Changing an antibody Fv against a cytochrome c domain protein

The target is a cytochrome c domain-containing protein from Alphaproteobacteria: MADTHPTLEAADIELGEYLSSGCTSCHLISGEQSNIPSIVGWELEGFIYVLEAYRSGELENEVMQNIALSLDDEEILSLAAYFFTVGRDQETE

The starting Fv, with each chain numbered sequentially: VH: DVHLQESGPGLVKPSQSLSLTCYVTGYSITRFLSLTWIRQFPGNKLEWMGYIESNGNTFYNPSLKNRISITRDTSKNQFFLKLNSVTAEDTASYYCAALPIGSLFHGLYWGQGTTLTVSS VL: QIVLTQSPAIMSASPGEKVTLTCSASSTVLPYFVYWYQQKPGSSPKLWIYSASKLASGVPARFSGSGSGTSYSLTISSLEAEDGASYFCHQSLFDTTTFGGGTKLEIK

This is the structural model for those sequences.
Amino acid sequence: MADTHPTLEAADIELGEYLSSGCTSCHLISGEQSNIPSIVGWELEGFIYVLEAYRSGELENEVMQNIALSLDDEEILSLAAYFFTVGRDQETE
Amino acid sequence: DVHLQESGPGLVKPSQSLSLTCYVTGYSITRFLSLTWIRQFPGNKLEWMGYIESNGNTFYNPSLKNRISITRDTSKNQFFLKLNSVTAEDTASYYCAALPIGSLFHGLYWGQGTTLTVSS
Amino acid sequence: QIVLTQSPAIMSASPGEKVTLTCSASSTVLPYFVYWYQQKPGSSPKLWIYSASKLASGVPARFSGSGSGTSYSLTISSLEAEDGASYFCHQSLFDTTTFGGGTKLEIK
Repeated sequence: MADTHPTLEAADIELGEYLSSGCTSCHLISGEQSNIPSIVGWELEGFIYVLEAYRSGELENEVMQNIALSLDDEEILSLAAYFFTVGRDQETE
Repeated sequence: DVHLQESGPGLVKPSQSLSLTCYVTGYSITRFLSLTWIRQFPGNKLEWMGYIESNGNTFYNPSLKNRISITRDTSKNQFFLKLNSVTAEDTASYYCAALPIGSLFHGLYWGQGTTLTVSS
Repeated sequence: QIVLTQSPAIMSASPGEKVTLTCSASSTVLPYFVYWYQQKPGSSPKLWIYSASKLASGVPARFSGSGSGTSYSLTISSLEAEDGASYFCHQSLFDTTTFGGGTKLEIK
């Protein structure tokens, strides 16, 4: 059983929403035949884990590595919280 | 409760196509991140065949060499597998599976499986 | 293409024994996207462990998972008769997914 992660309490969802346009320009517009995965509704820890893996080079993709390197820890946290929250809001509607 | 149930012909002759339907109840297939087909050969080996994402993009196992097609019908809440040019090596139990949005890391919901035999 | 190798294909052990099942990947995979499934004859696979080490709902505490990079394992600390099943490792990274060949665990 994981404790409630303090990440949500520390997250700035408004900052995440502001930053999200840089993500959704590809992850939403690519409804065509691209291999760009959906990122809405991801579990908080998984989202952070993947961006950190791009930042460290453990996951290789030039575009995503450049994006991940441009974000600091607070920005990654805020993006993760935003997309986590957006996915839950859609389910409650 | 989400339920997935496969339906198909049970027996297909070599060189023909197999077609399977996955009937989904309890949840709209538009709320799944991926809608997946997996097969299990005699001897228990599992093979991921492919999936279709919520945005319509498809991803297929390269070993199936363009023989495979996965489609969906959101109005019927169903998705489908077509496998062309079957041989006896395609005899297997076929499972549909799905990963709902918001449950990305809790694994797949699996159907009950349906056995398909390729025989003369 | 990542290949997951599980060896041996069949393993036997007695109740009360500690059992470790292994899964080797042909190249580095991310632990967060590593899963184990348990399958009993006549049933579909059931999620058992996710993110390499987290137990799925209802899985007994005697099960654990670990690993990183190319090497992953599932351990049963004290085997019970009901644990006889086939166990499959699985990795899923976005647009590709693969399963190991499975290990059938037989209870002596």

All structures and binding effects here are computed from modelled interfaces, not measured.

1. The changes are heavy-chain T to H at position 58 and L to P at 104, plus light-chain K to R at 54. The starting Fv has no reliable pose, so the old contacts are unknown. Against it, predicted binding is superior, and this variant becomes the parent sequence. H58 hydrogen-bonds to target Q33, P104 grazes target E43, and R54 forms a salt bridge with target E45. Any of the three could be responsible.

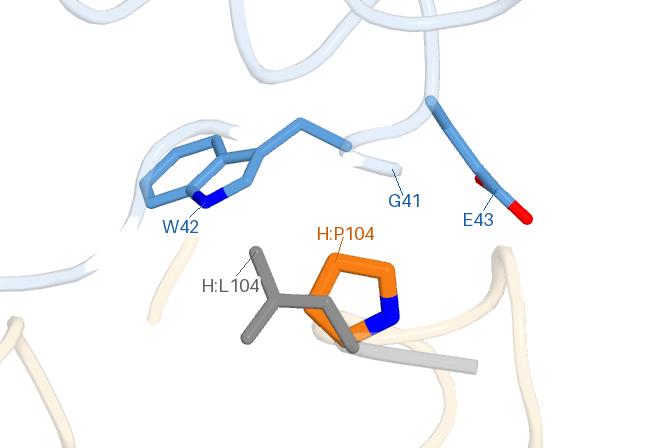
Heavy-chain L to P at 104 near target G41, W42 and E43, with the old side chain gray, the new one orange and target residues blue. Here and below, any dashes link polar atoms that lie close in one sampled model; some don't hold up in repeat predictions, and the text doesn't count them.

2. Light-chain T to D at position 96 alters a CDR-L3 residue with no steady target contact. By the model's reckoning, the variant binds about as well as the parent sequence, which stays. The aspartate finds no partner either, although the backbone of heavy-chain S103 gains a hydrogen bond to target E43.

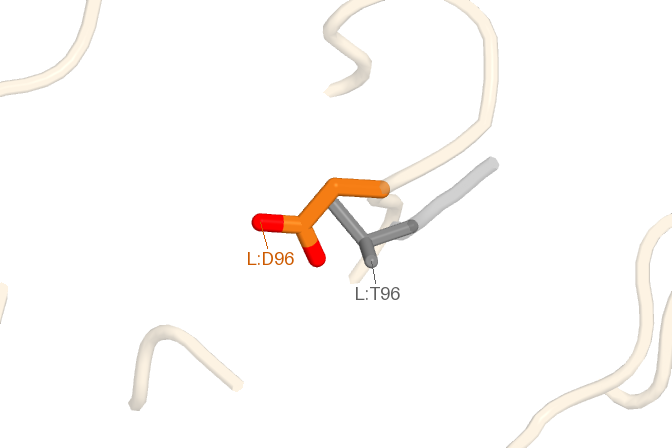
Light-chain T to D at 96, with no target residue close enough to draw.

3. Heavy-chain F to L at position 32 replaces a ring resting on target Q90 and E91. With it come two reversions, heavy-chain H to T at 58 and light-chain R to K at 54, at the contacts with target Q33 and E45. The set is predicted to preserve affinity and is not kept. All three positions lose their contacts, so these look dispensable here. That points to heavy-chain P104 for the first gain, without isolating it.

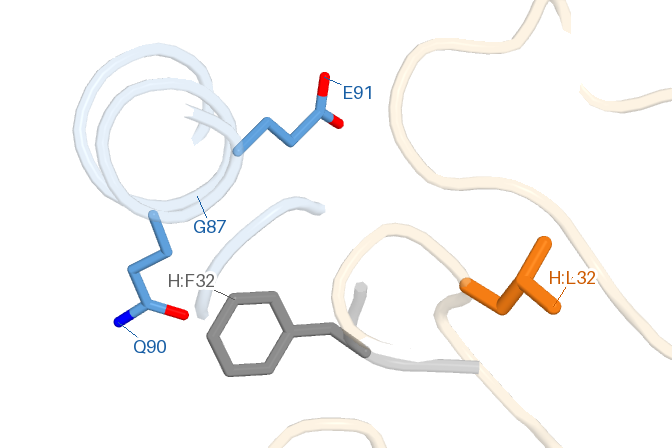
Heavy-chain F to L at 32, beside target G87, Q90 and E91.

4. Light-chain Y to W at position 32 replaces a CDR-L1 tyrosine that lies against target E45, G46 and Y49 and hydrogen-bonds to the G46 backbone. Here, predicted binding gets worse, and no reliable pose remains. Tryptophan is larger and lacks the hydroxyl, so it probably fits this helix surface poorly.

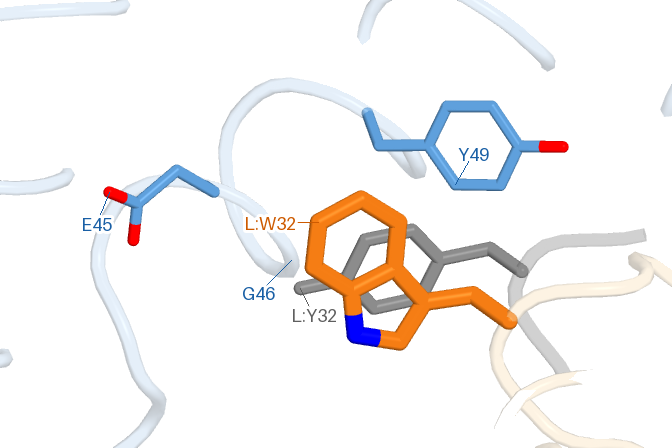
Light-chain Y to W at 32, beside target E45, G46 and Y49.

5. Heavy-chain L to Y at position 33 alters a CDR-H1 residue currently without a steady contact. On this prediction, binding would be no different, so leucine stays. The tyrosine meets target S38 and hydrogen-bonds to its backbone, perhaps only repaying the cost of taking its hydroxyl out of water.

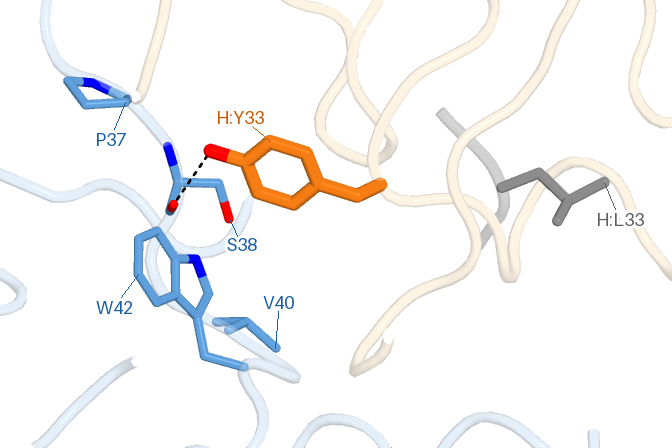
Heavy-chain L to Y at 33 near target P37, S38, V40 and W42, with the old binder laid onto the new pose.

6. Heavy-chain I to R at position 101 replaces a CDR-H3 residue with no regular target partner. Modelled binding is indistinguishable from that of the parent sequence, which is retained. The arginine forms a salt bridge with target E91 and a hydrogen bond to the target G87 backbone. Immobilizing such a flexible side chain may cancel the benefit.

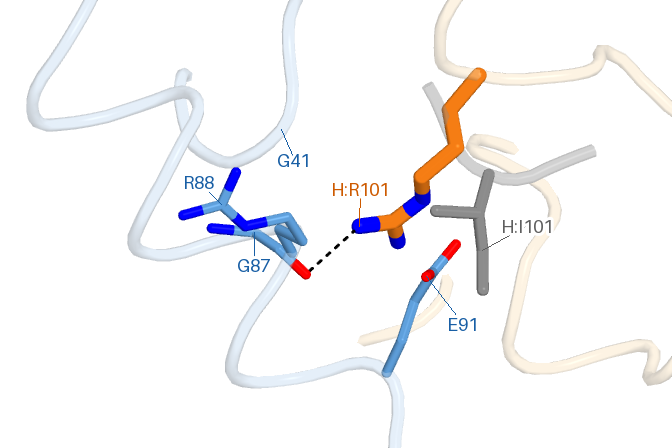
Heavy-chain I to R at 101, near target G87, R88 and E91.

7. Heavy-chain I to A at position 101 comes with light-chain Y to K at 32 and F to L at 33. I101 has no steady contact, Y32 sits on target E45, G46 and Y49, and F33 on target W42 and V50. The model rates this a weaker binder and cannot place it reliably. Losing both aromatic rings is a plausible cause, though the changes are not separated.

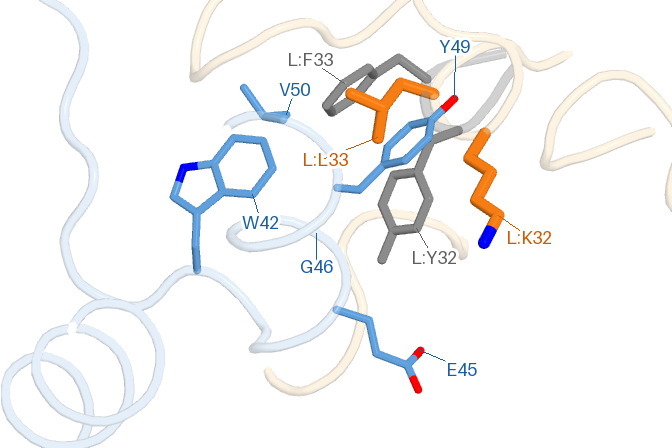
Light-chain Y to K at 32 and F to L at 33, near target W42, E45, G46, Y49 and V50.

8. Light-chain A to T at position 52 alters a CDR-L2 residue that makes no steady contact. It is predicted to enhance affinity and joins the parent sequence. Threonine also stays off the target, while heavy-chain E53 now rests against target P37. The effect may be indirect; local contacts do not explain it.

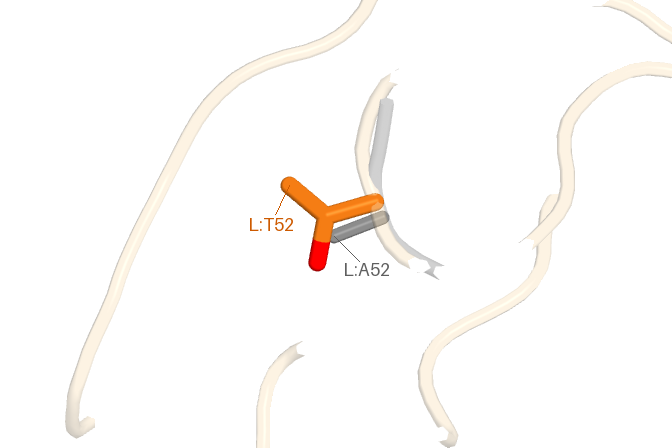
Light-chain A to T at 52, with no target residue in drawing range.

9. This trial combines heavy-chain N to E at position 55 and S to L at 103 with light-chain F to Y at 94. N55 hydrogen-bonds to the target backbone at L28 and G31 and touches S30. S103 grazes target E43, and F94 lies on target P37 and W42. Predicted binding gets worse. Positions 103 and 94 keep their contacts, but E55 only leans on target I29, and heavy-chain N57 loses a bond to the target S34 backbone. Disturbed CDR-H2 hydrogen bonding is the likeliest explanation.

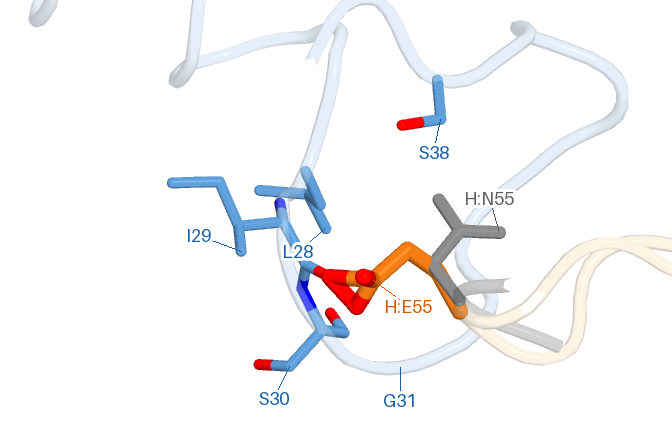
Heavy-chain N to E at 55, near target L28, I29, S30 and G31.

10. Heavy-chain L to P at position 99 replaces a CDR-H3 residue with no steady target contact. On this prediction, binding would be far stronger, and the change enters the parent sequence. Proline makes no steady contact itself, but the heavy-chain F105 backbone gains a hydrogen bond to target E43. Heavy-chain N57 settles against target Q33 and gives up a bond to the target I36 backbone. Proline restricts backbone rotation, so it may hold CDR-H3 in a useful shape.

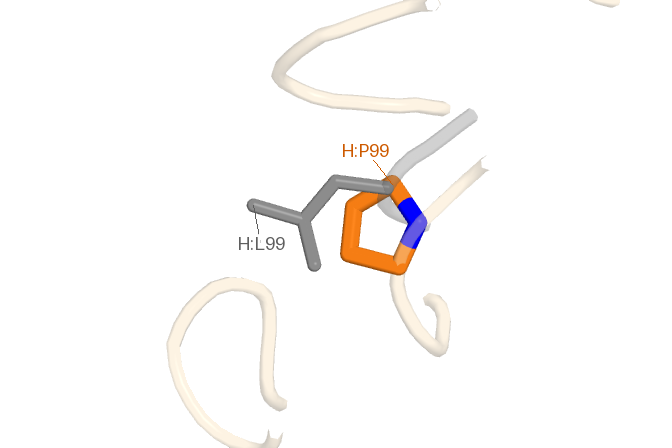
Heavy-chain L to P at 99, with no target residue near enough to show.

11. Heavy-chain P to E at position 99 replaces that same noncontacting proline. Set against the parent sequence, predicted binding is inferior. Glutamate finds no partner, and although heavy-chain I101 now reaches target R88, the bond from heavy-chain F105 to target E43 disappears. Heavy-chain L33 also shifts from target W42 to G41. This fits a loop-shaping role for proline.

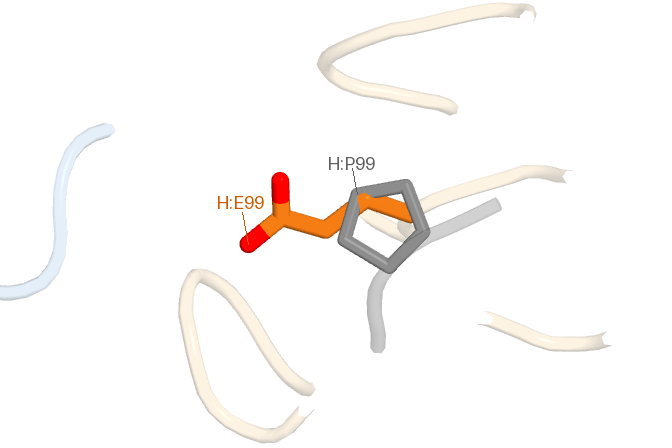
Heavy-chain P to E at 99, with no target residue close enough to draw.

12. Heavy-chain N to L at position 57 replaces a CDR-H2 residue that rests on target Q33 and hydrogen-bonds to its backbone. The model reckons this a weaker binder. Leucine only brushes target I29, G31 and I36, and heavy-chain N55 loses its bond to target L28. Leucine's side chain is similar in size but cannot hydrogen-bond, which probably matters against this stretch of backbone.

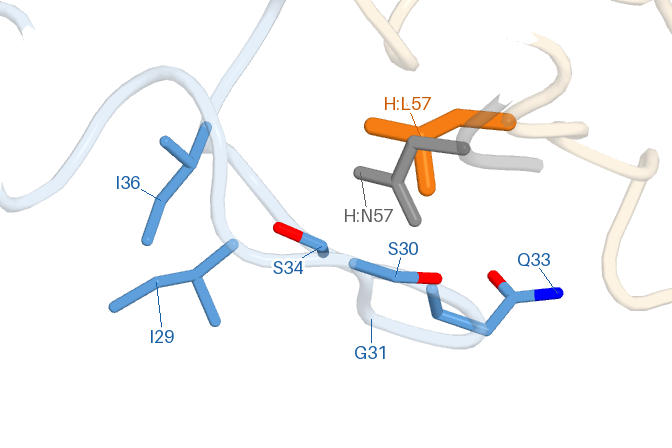
Heavy-chain N to L at 57, near target I29, G31, Q33 and I36.

13. Heavy-chain N to W at position 55 and N to V at 57 accompany light-chain Y to K at 32. The asparagines bond to the target backbone at L28 and Q33, while Y32 lies on the helix and bonds to target E43 and G46. The set is predicted to lower affinity sharply, leaving no dependable pose. Disrupting two separate anchoring patches at once is the probable reason.

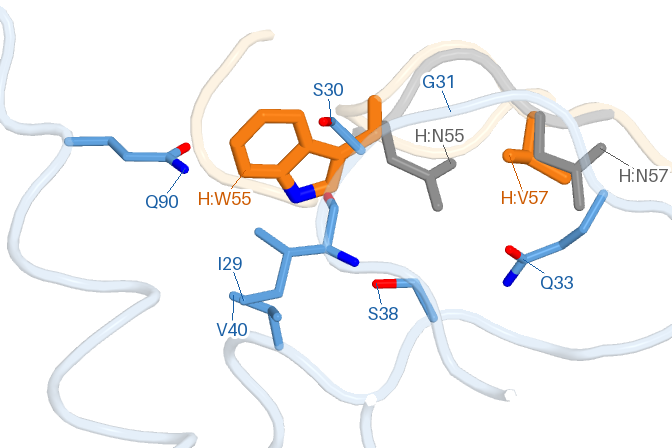
Heavy-chain N to W at 55 and N to V at 57 near target I29, S30, G31 and Q33, with the variant laid onto the earlier pose.

14. The changes are heavy-chain R to Y at position 31 and L to F at 33, plus light-chain F to N at 33. The old residues touch target E91, W42, and Y49 with V50, respectively. Modelled binding gets far worse. Heavy-chain Y31 adds a bond to the target E91 backbone, but heavy-chain F33 only skims target V40 and W42, and light-chain N33 has no steady contact. Lost hydrophobic packing seems to outweigh that bond and the contacts gained elsewhere.

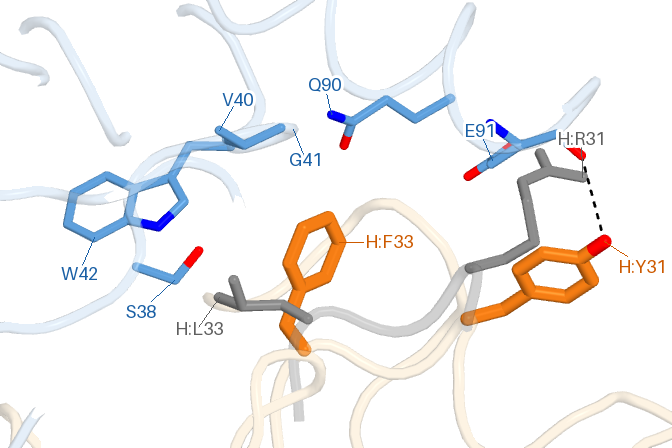
Heavy-chain R to Y at 31 and L to F at 33, near target V40, W42 and E91.

15. Heavy-chain N to H at position 55 and F to L at 59 come with light-chain R to H at 54. N55 bonds to the target L28 backbone, F59 covers target N35 and P37, and R54 pairs with target E45. On this prediction, binding would be far weaker. L59 keeps its partners, but H55 loses the backbone bond, H54 loses the salt bridge, and light-chain F33 leaves target Y49. Since the salt bridge looked dispensable in trial 3, position 55 is the stronger suspect.

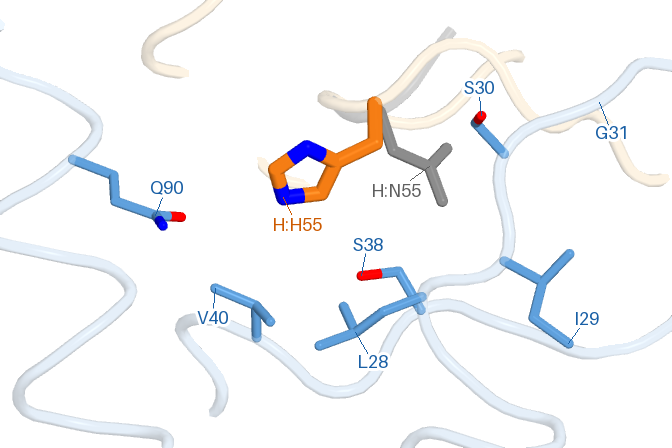
Heavy-chain N to H at 55, near target L28, S30, S38 and Q90.

16. These changes are all heavy-chain: L to V at position 33, N to S at 57 and F to L at 105. The old residues contact target W42, Q33, and W42 with E43, respectively. Predicted binding is inferior to that of the parent sequence. V33 moves to target G41, while S57 and L105 keep their contacts and L105 adds target G46. Smaller side chains may cover target W42 less well, but the contacts do not settle the cause.

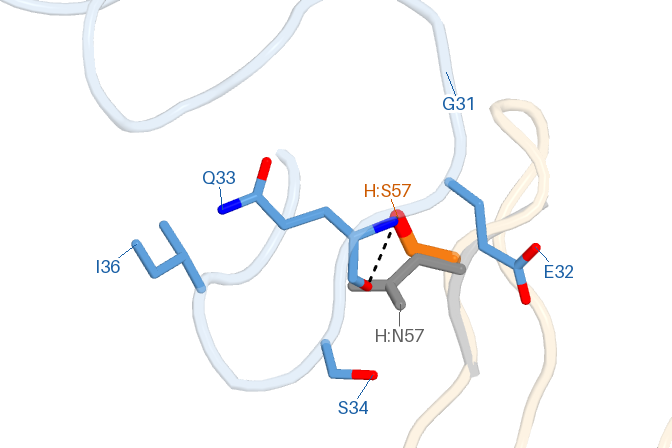
Heavy-chain N to S at 57, near target G31, Q33, S34 and I36.

The best design comes from trial 10 and carries heavy-chain H58, P99 and P104 with light-chain T52 and R54. It is predicted to bind far better than the start, with moderate confidence in the modelled interface.

Its sequence: VH: DVHLQESGPGLVKPSQSLSLTCYVTGYSITRFLSLTWIRQFPGNKLEWMGYIESNGNHFYNPSLKNRISITRDTSKNQFFLKLNSVTAEDTASYYCAAPPIGSPFHGLYWGQGTTLTVSS VL: QIVLTQSPAIMSASPGEKVTLTCSASSTVLPYFVYWYQQKPGSSPKLWIYSTSRLASGVPARFSGSGSGTSYSLTISSLEAEDGASYFCHQSLFDTTTFGGGTKLEIK

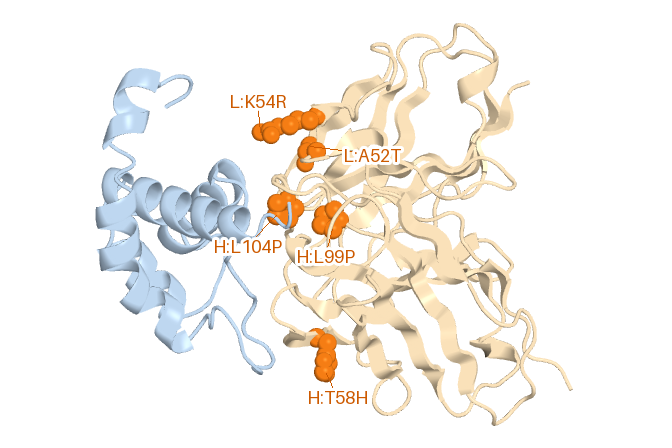
The final complex, with the target pale blue, the binder pale orange and side chains that differ from the start as orange spheres.

Against the target helix bearing G46, Y49 and V50, the predictions favor light-chain Y32 and F33, and even tryptophan is a poor substitute for that tyrosine. Around target P37 and W42, they favor hydrophobic cover from heavy-chain L33, F59 and F105 and light-chain F94. The target backbone at L28 and Q33 appears best served by the compact amides of heavy-chain N55 and N57. Of these preferences, those for light-chain Y32 and heavy-chain N57 are backed by single changes; the others rest on contacts and combined changes.

The predictions also favor heavy-chain P99 and light-chain T52, neither of which steadily touches the target, whereas extra polar contacts from heavy-chain Y33 or R101 bring no gain. They argue against stripping the CDR-L1 aromatics, putting bulky, charged or nonpolar side chains in place of the two CDR-H2 asparagines, or giving up the proline at heavy-chain position 99.